The target is the probable chemoreceptor glutamine deamidase CheD.

Target sequence: MEYKEIKIGIGDCNIAKPPDRLITIGLGSCIGIALFDKHSKVGGLAHIMLPDSSKFSKITNELKFADLAIPTLVSQMKNAGAKEKFLRAKIAGGASMFTFSDKSMNMDIGDRNAKAVKEILQKLSIPIDSEDTGGNKGRTVIFDTVTGILYVKTIGEGIKEI

Starting minibinder: QSFVEQLLKALEEKGDDASPETLEDVIDESFDKEKDRYQDEVSEKSLREYALFQKLYFALEDNPNINAKSLVAIVKAFMQ

In silico complex, binder last:
Amino acid sequence: MEYKEIKIGIGDCNIAKPPDRLITIGLGSCIGIALFDKHSKVGGLAHIMLPDSSKFSKITNELKFADLAIPTLVSQMKNAGAKEKFLRAKIAGGASMFTFSDKSMNMDIGDRNAKAVKEILQKLSIPIDSEDTGGNKGRTVIFDTVTGILYVKTIGEGIKEI
Amino acid sequence: QSFVEQLLKALEEKGDDASPETLEDVIDESFDKEKDRYQDEVSEKSLREYALFQKLYFALEDNPNINAKSLVAIVKAFMQ
């Protein structure tokens, strides 16, 4: 099978159609969000770092924030032929990457990101078909627009299909 | 660790009366220098460093009047 892997960096998003794949690496406490319209075969992937842009006075990269990246990705997918009512999501990431000796400093960054992503998707009426969040290991995800499968490669573990 | 030491020094140099916006600028500049490496490298070290930046940003988000001393404490805890 001939395909391109389209790499999504931190605070970035992009779309693809069959036979291409979308990949993002370095999902520690970040969330990878795959969206897919199986009818148009338009897929999308975003890599967010922070939940909420409204808390910052200065925004140098809008797409690192879930509240801006998800609507932007939906808009890009619609411009490519997707219909919002057909979008479904798969998400991965949100790990806890290190522990402070001061227990109060160990607020779960990954959990806060995952909760924000789910809230935004729910508000947009985009169902989440599968999820691989939490834990304490980094992940790489690959979204295959041919099959709609999200492959999740967790450091030190095998590959999962979700 | 030299990048983390540089970040620590930059925060300390701003002093306790630096505004949260000034401290955010220091963190942004430091993150921008390193983010390409995080996009190309998948290691426990790089993911821990990336999580340090996320923790600093969450501290800014949670504490609108945060001072340099609080951010320095986070970086020092990471270095332990």
């Amino acid at each position: 099978m001939e395909y391109k892997e389209i790499k999504i960096g931190i605070g970035d998003c992009n779309i693809a159609k069959p036979p291409d794949r979308l990949i993002t690496i370095g999902l520690g406490s970040c969330i990878g969000i795959a969206l897919f319209d199986k009818h148009s075969k338009v897929g999308g992937l975003a890599h967010i770092m922070l939940p909420d842009s409204s808390k910052f006075s200065k925004i140098t990269n809008e797409l690192k924030f879930a509240d801006l990246a998800i609507p932007t990705l939906v808009s890009q997918m619609k411009n490519a032929g997707a219909k919002e009512k057909f979008l479904r999501a798969k998400i991965a990431g949100g790990a806890s990457m290190f522990t402070f000796s001061d227990k109060s400093m160990n607020m779960d960054i990954g959990d806060r990101n995952a909760k924000a992503v789910k809230e935004i998707l729910q508000k947009l009426s985009i169902p989440i078909d599968s999820e691989d969040t939490g834990g304490n290991k980094g992940r790489t995800v690959i979204f295959d627009t041919v099959t709609g499968i999200l492959y999740v490669k967790t450091i030190g573990e095998g590959i999962k299909e979700i | 660790q030299s990048f983390v030491e540089q970040l620590l020094k930059a925060l300390e140099e701003k002093g306790d009366d630096a505004s949260p916006e000034t401290l955010e600028d220091v963190i942004d500049e430091s993150f921008d220098k390193e983010k390409d490496r995080y996009q190309d490298e998948v290691s426990e070290k790089s993911l821990r460093e990336y999580a340090l930046f996320q923790k600093l940003y969450f501290a800014l988000e949670d504490n609108p009047n945060i001072n340099a001393k609080s951010l320095v404490a986070i970086v020092k805890a990471f270095m332990q």

All structures and binding effects here are computed estimates, and none has been tested by experiment.

## Mutant 1

Q: What does Q39->H + F58->W do to the starting binder?

A: It ranks worse and is dropped. Binder Q39 makes a backbone hydrogen bond to target K7, while F58 rests against target L50, P51, I109 and R112. Tryptophan may be too bulky there, but the mutant cannot be placed reliably, so the cause is uncertain.

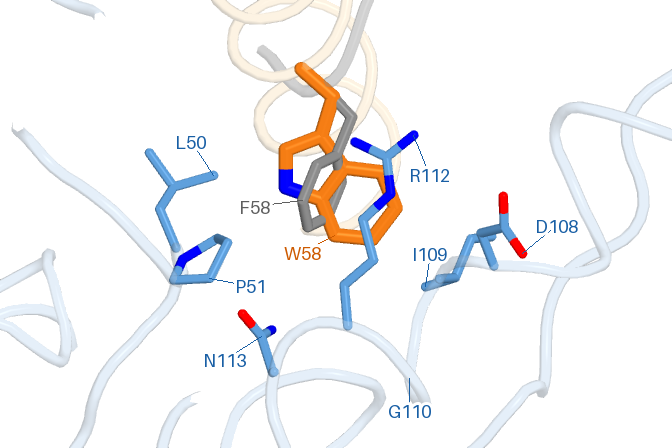
F58->W near target L50, P51, I109 and R112, with the old side chain gray, the new one orange and target residues blue. In every panel, a dashed line is a polar contact in that particular model; the discussion ignores those that don't recur across predictions.

## Mutant 2

Q: How does E24->Q + S70->Q fare?

A: Predicted binding is stronger, making this the working design. In helix 2, binder E24 lies against target F56, whereas neutral Q24 hydrogen-bonds to the backbone of target K58. Position 70 makes no lasting contact either way. The new bond may help, though neither mutation is tested alone.

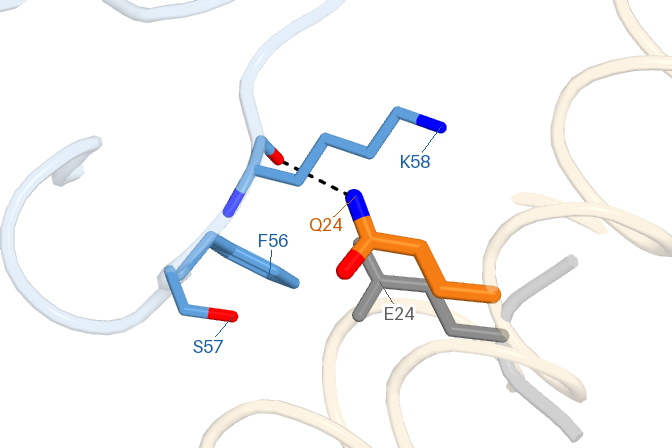
E24->Q beside target F56, S57 and K58.

## Mutant 3

Q: What follows from P64->K + A77->E?

A: The pair is predicted to be advantageous and is kept. In helix 4, binder A77 only grazes target M105. The longer E77 reaches target F100 and S101, hydrogen-bonding to the serine's side chain and backbone. This plausibly anchors the target loop, although binder position 64, without steady contact before or after, could contribute indirectly.

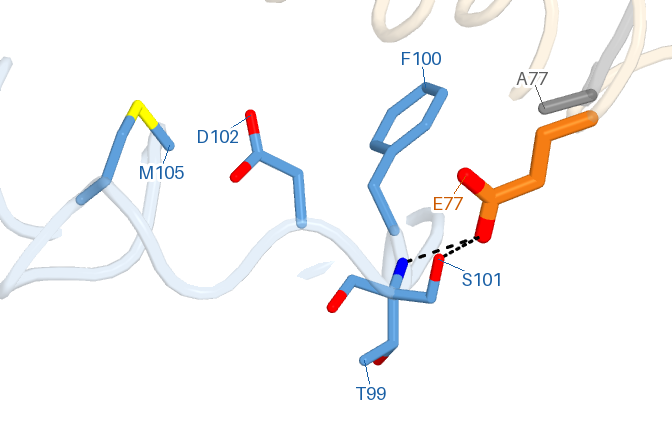
A77->E near target F100, S101 and M105.

## Mutant 4

Q: What happens with E61->G in helix 3?

A: Predicted affinity rises, and G61 joins the working design. Binder E61 touches target K55 and forms a salt bridge with R112, but also sits near the target's negative D52. Glycine merely brushes target K55 and F56. Relieving the repulsion may outweigh losing the bridge.

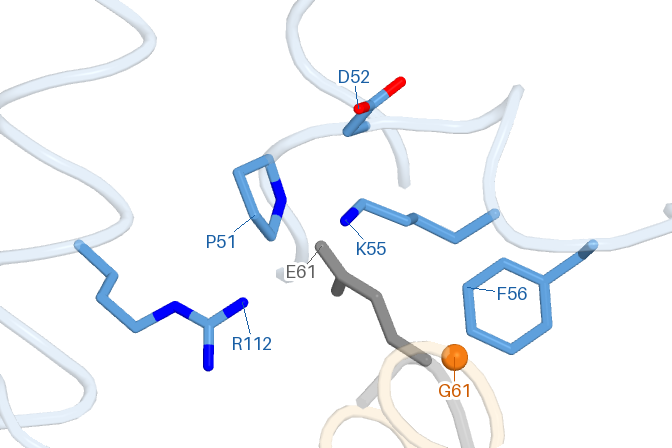
E61->G near target D52, K55, F56 and R112.

## Mutant 5

Q: How does L47->T compare?

A: It scores below the working design, so leucine stays. Binder L47, in helix 3, lies on target G26 and M97. Threonine keeps both and adds G28, so these contacts do not explain the result. A smaller, polar side chain may cover this patch less well and suit the helix less.

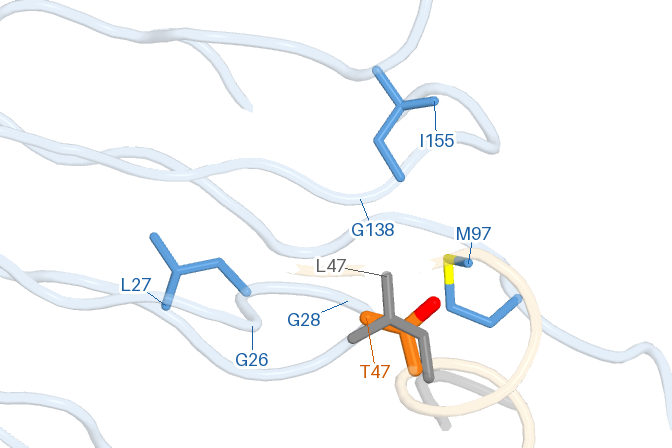
L47->T near target G26, G28 and M97.

## Mutant 6

Q: What is the effect of Q24->D + F31->Y?

A: The mutant ranks worse and is discarded. Binder D24 trades the bond to target K58 for a hydrogen bond to T60 and a salt bridge with K64. The binder's ring at 31 leaves target M49 and K64 for I10, and binder D25 loses its bridge to target K58. Helix 2 seems to settle less favorably, through either mutation or both.

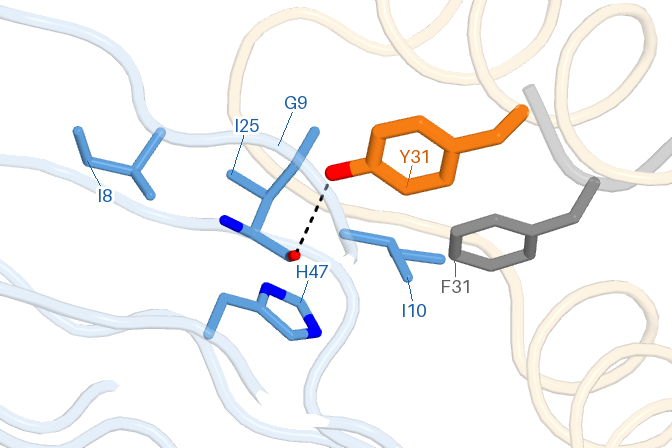
F31->Y near target G9, I10 and I25, with the old binder overlaid on the new pose.

## Mutant 7

Q: What does Q39->N do?

A: It is predicted to be tolerated, with no clear gain, and is not adopted. Binder N39 retains the backbone bond to target K7, touches G9 and I10, and hydrogen-bonds to the I10 backbone. Extra contacts need not improve a ranking.

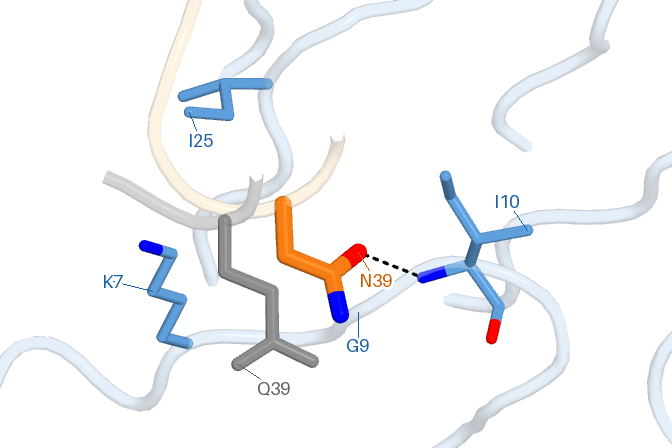
Q39->N beside target K7, G9 and I10.

## Mutant 8

Q: How does D40->S + A51->R fare?

A: Predicted binding is weaker, and neither mutation is kept. Binder S40 loses the aspartate's salt bridge to target K7. Binder A51 lightly touches a largely nonpolar patch including target M97, F98, F100 and I109, where R51 presses on M97. Binder L52 and I74 also lose target F100. The missing bridge or a bulky charge in that patch could be responsible.

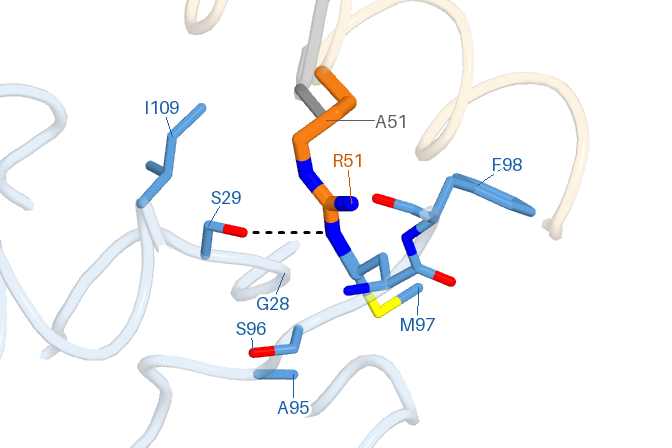
A51->R near target S29, M97, F98 and I109.

## Mutant 9

Q: What comes of E21->L + K55->H?

A: The pair is predicted to be severely damaging and is dropped. Binder L21 exchanges a hydrogen bond to target S57 for contact with K58. Binder K55 lies along target F100 and pairs with D102, while the shorter, mostly neutral H55 touches F98, F100 and I109 without that salt bridge. Either lost polar interaction may matter.

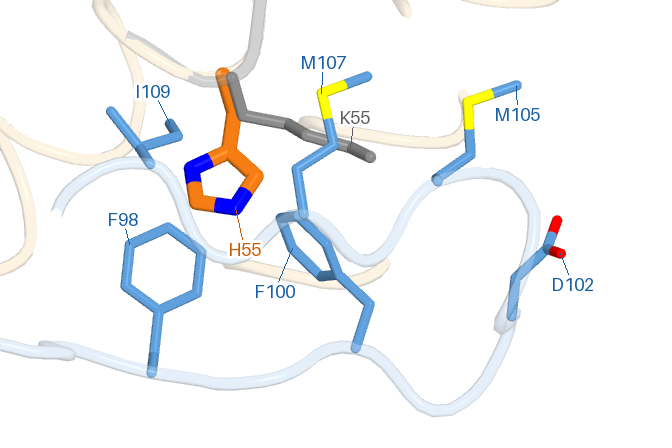
K55->H near target F98, F100, D102 and I109.

## Mutant 10

Q: What about E44->L?

A: Predicted affinity is essentially unchanged, so glutamate stays. Binder E44, early in helix 3, has no persistent contact, and leucine only skims target M97, probably burying too little surface to matter.

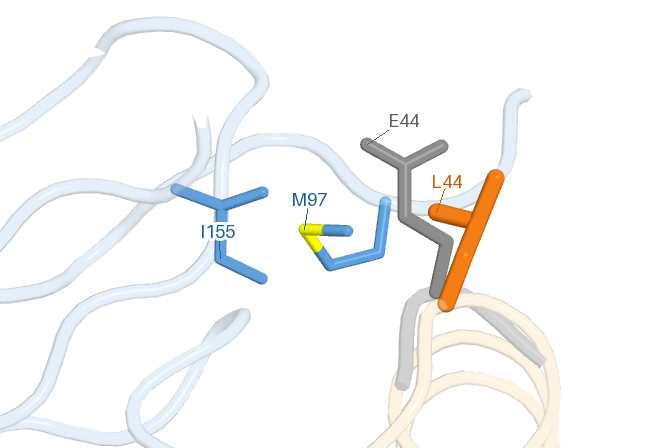
E44->L near target M97 and I155.

## Mutant 11

Q: What does Y57->M + F58->L do?

A: It scores above the working design and replaces it. Binder M57 keeps the tyrosine's contacts with target L50 and F56 but loses M49. Binder L58 meets the same target residues as phenylalanine: L50, P51, I109 and R112. Elsewhere, binder D32 gains a salt bridge with target K64. Slimmer nonpolar side chains may seat helix 3 better, though their separate effects are unknown.

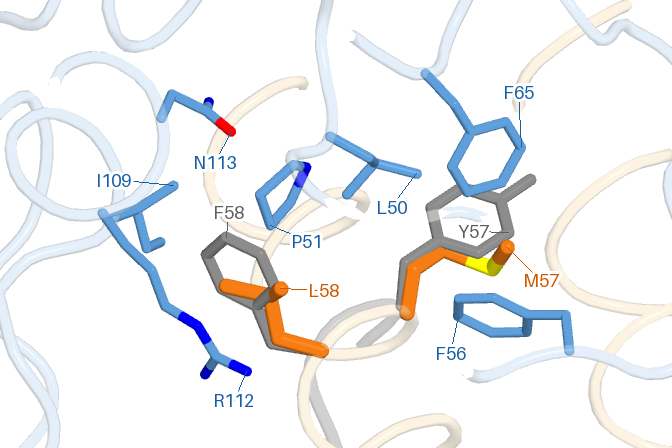
Y57->M + F58->L near target L50, P51, F56, I109 and R112.

## Mutant 12

Q: How does E41->Q + F78->Y compare?

A: It ranks about level and is not carried forward. Binder loop residue 41 loses only a glancing contact with target I25. In helix 4, binder Y78 meets target F98 and F100 just as phenylalanine does, suggesting room for the hydroxyl.

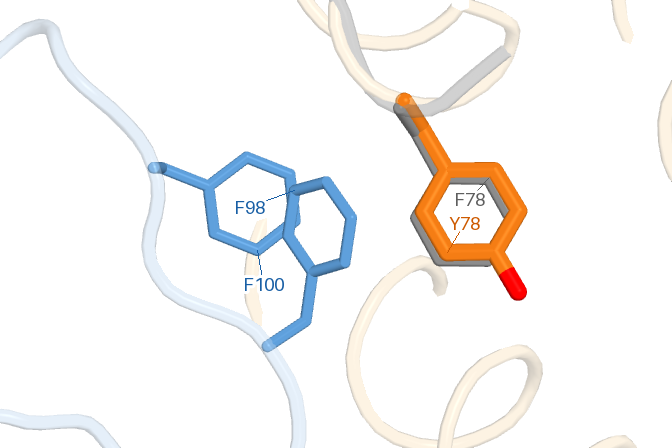
F78->Y beside target F98 and F100.

## Mutant 13

Q: What happens with Q39->N + Y50->V?

A: Predicted binding is stronger, and both mutations are kept. Binder N39 gives up the backbone bond to target K7, instead touching G9 and bonding to the I10 backbone. Binder Y50 leans on target I10, while valine only brushes I10, C30 and M49. Since Q39->N alone made little difference in an earlier design, removing the ring may help, perhaps together with the asparagine.

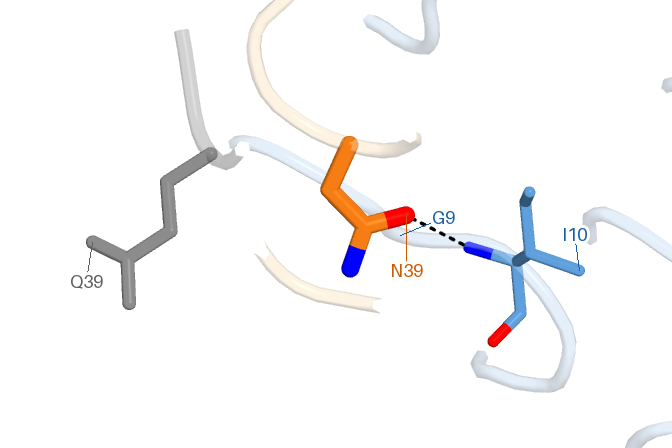
Q39->N beside target G9 and I10, with the old binder overlaid on the new pose.

## Mutant 14

Q: What follows from N39->H + E77->P?

A: Predicted affinity falls, so the working design stands. Binder H39 swaps the bond to target I10 for a backbone bond to K7. Binder P77 touches target M105 but loses F100 and the hydrogen bonds to S101. Binder R48 and L52 also lose their contacts with that target loop. Proline may distort helix 4, though histidine could share the blame.

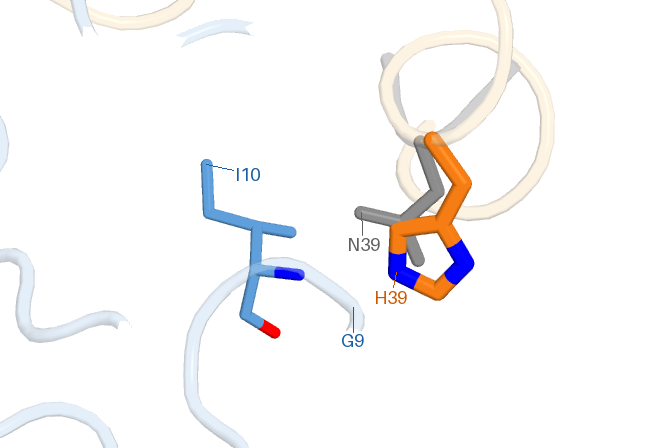
N39->H beside target G9 and I10.

## Mutant 15

Q: How does V50->M fare?

A: It is predicted to be tolerated, ranking about the same, and valine stays. Binder M50 fits against target I10 and M49, which V50 scarcely reaches. Filling this space appears optional.

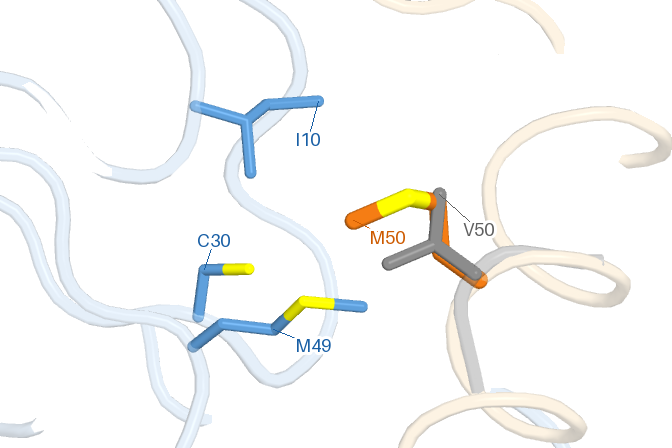
V50->M near target I10, C30 and M49.

## The final design

The best design is mutant 13, which ranks far better than the start and has a confidently modeled interface. It carries E24->Q + Q39->N + Y50->V + Y57->M + F58->L + E61->G + P64->K + S70->Q + A77->E.

Final sequence: QSFVEQLLKALEEKGDDASPETLQDVIDESFDKEKDRYNDEVSEKSLREVALFQKLMLALGDNKNINAKQLVAIVKEFMQ

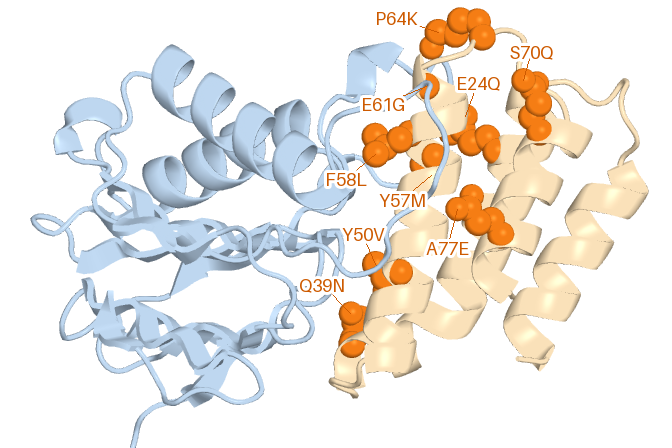
The final complex, with the target pale blue, the binder pale orange and side chains that differ from the start as orange spheres.

## What the target wants

The predictions favor a largely nonpolar helix 3: leucine at binder 47 on target G26, G28 and M97, and methionine and leucine at 57 and 58 around target L50, P51, F56 and I109. Valine or methionine suits binder 50. Binder L52, I74 and an aromatic ring at 78 cover the target's F98 and F100 patch, while binder F31 meets target I10 and M49.

Polar partners surround this core. Binder Q24, N39, Q54 and E77 hydrogen-bond to the target backbone at K58, I10, M49 and S101, respectively. Binder D25, D28, D40 and D62 pair with target K58, K64, K7 and R112, and binder K55 with target D102. Several of these positions are never varied, so their importance is inferred from the modeled contacts.

The predictions disfavor glutamate at binder 61, near target D52, and threonine at 47. On weaker evidence from paired mutations, they also argue against histidine at binder 39 or 55, arginine at 51, tryptophan at 58, proline at 77, and giving up the salt bridges to target K7 and D102.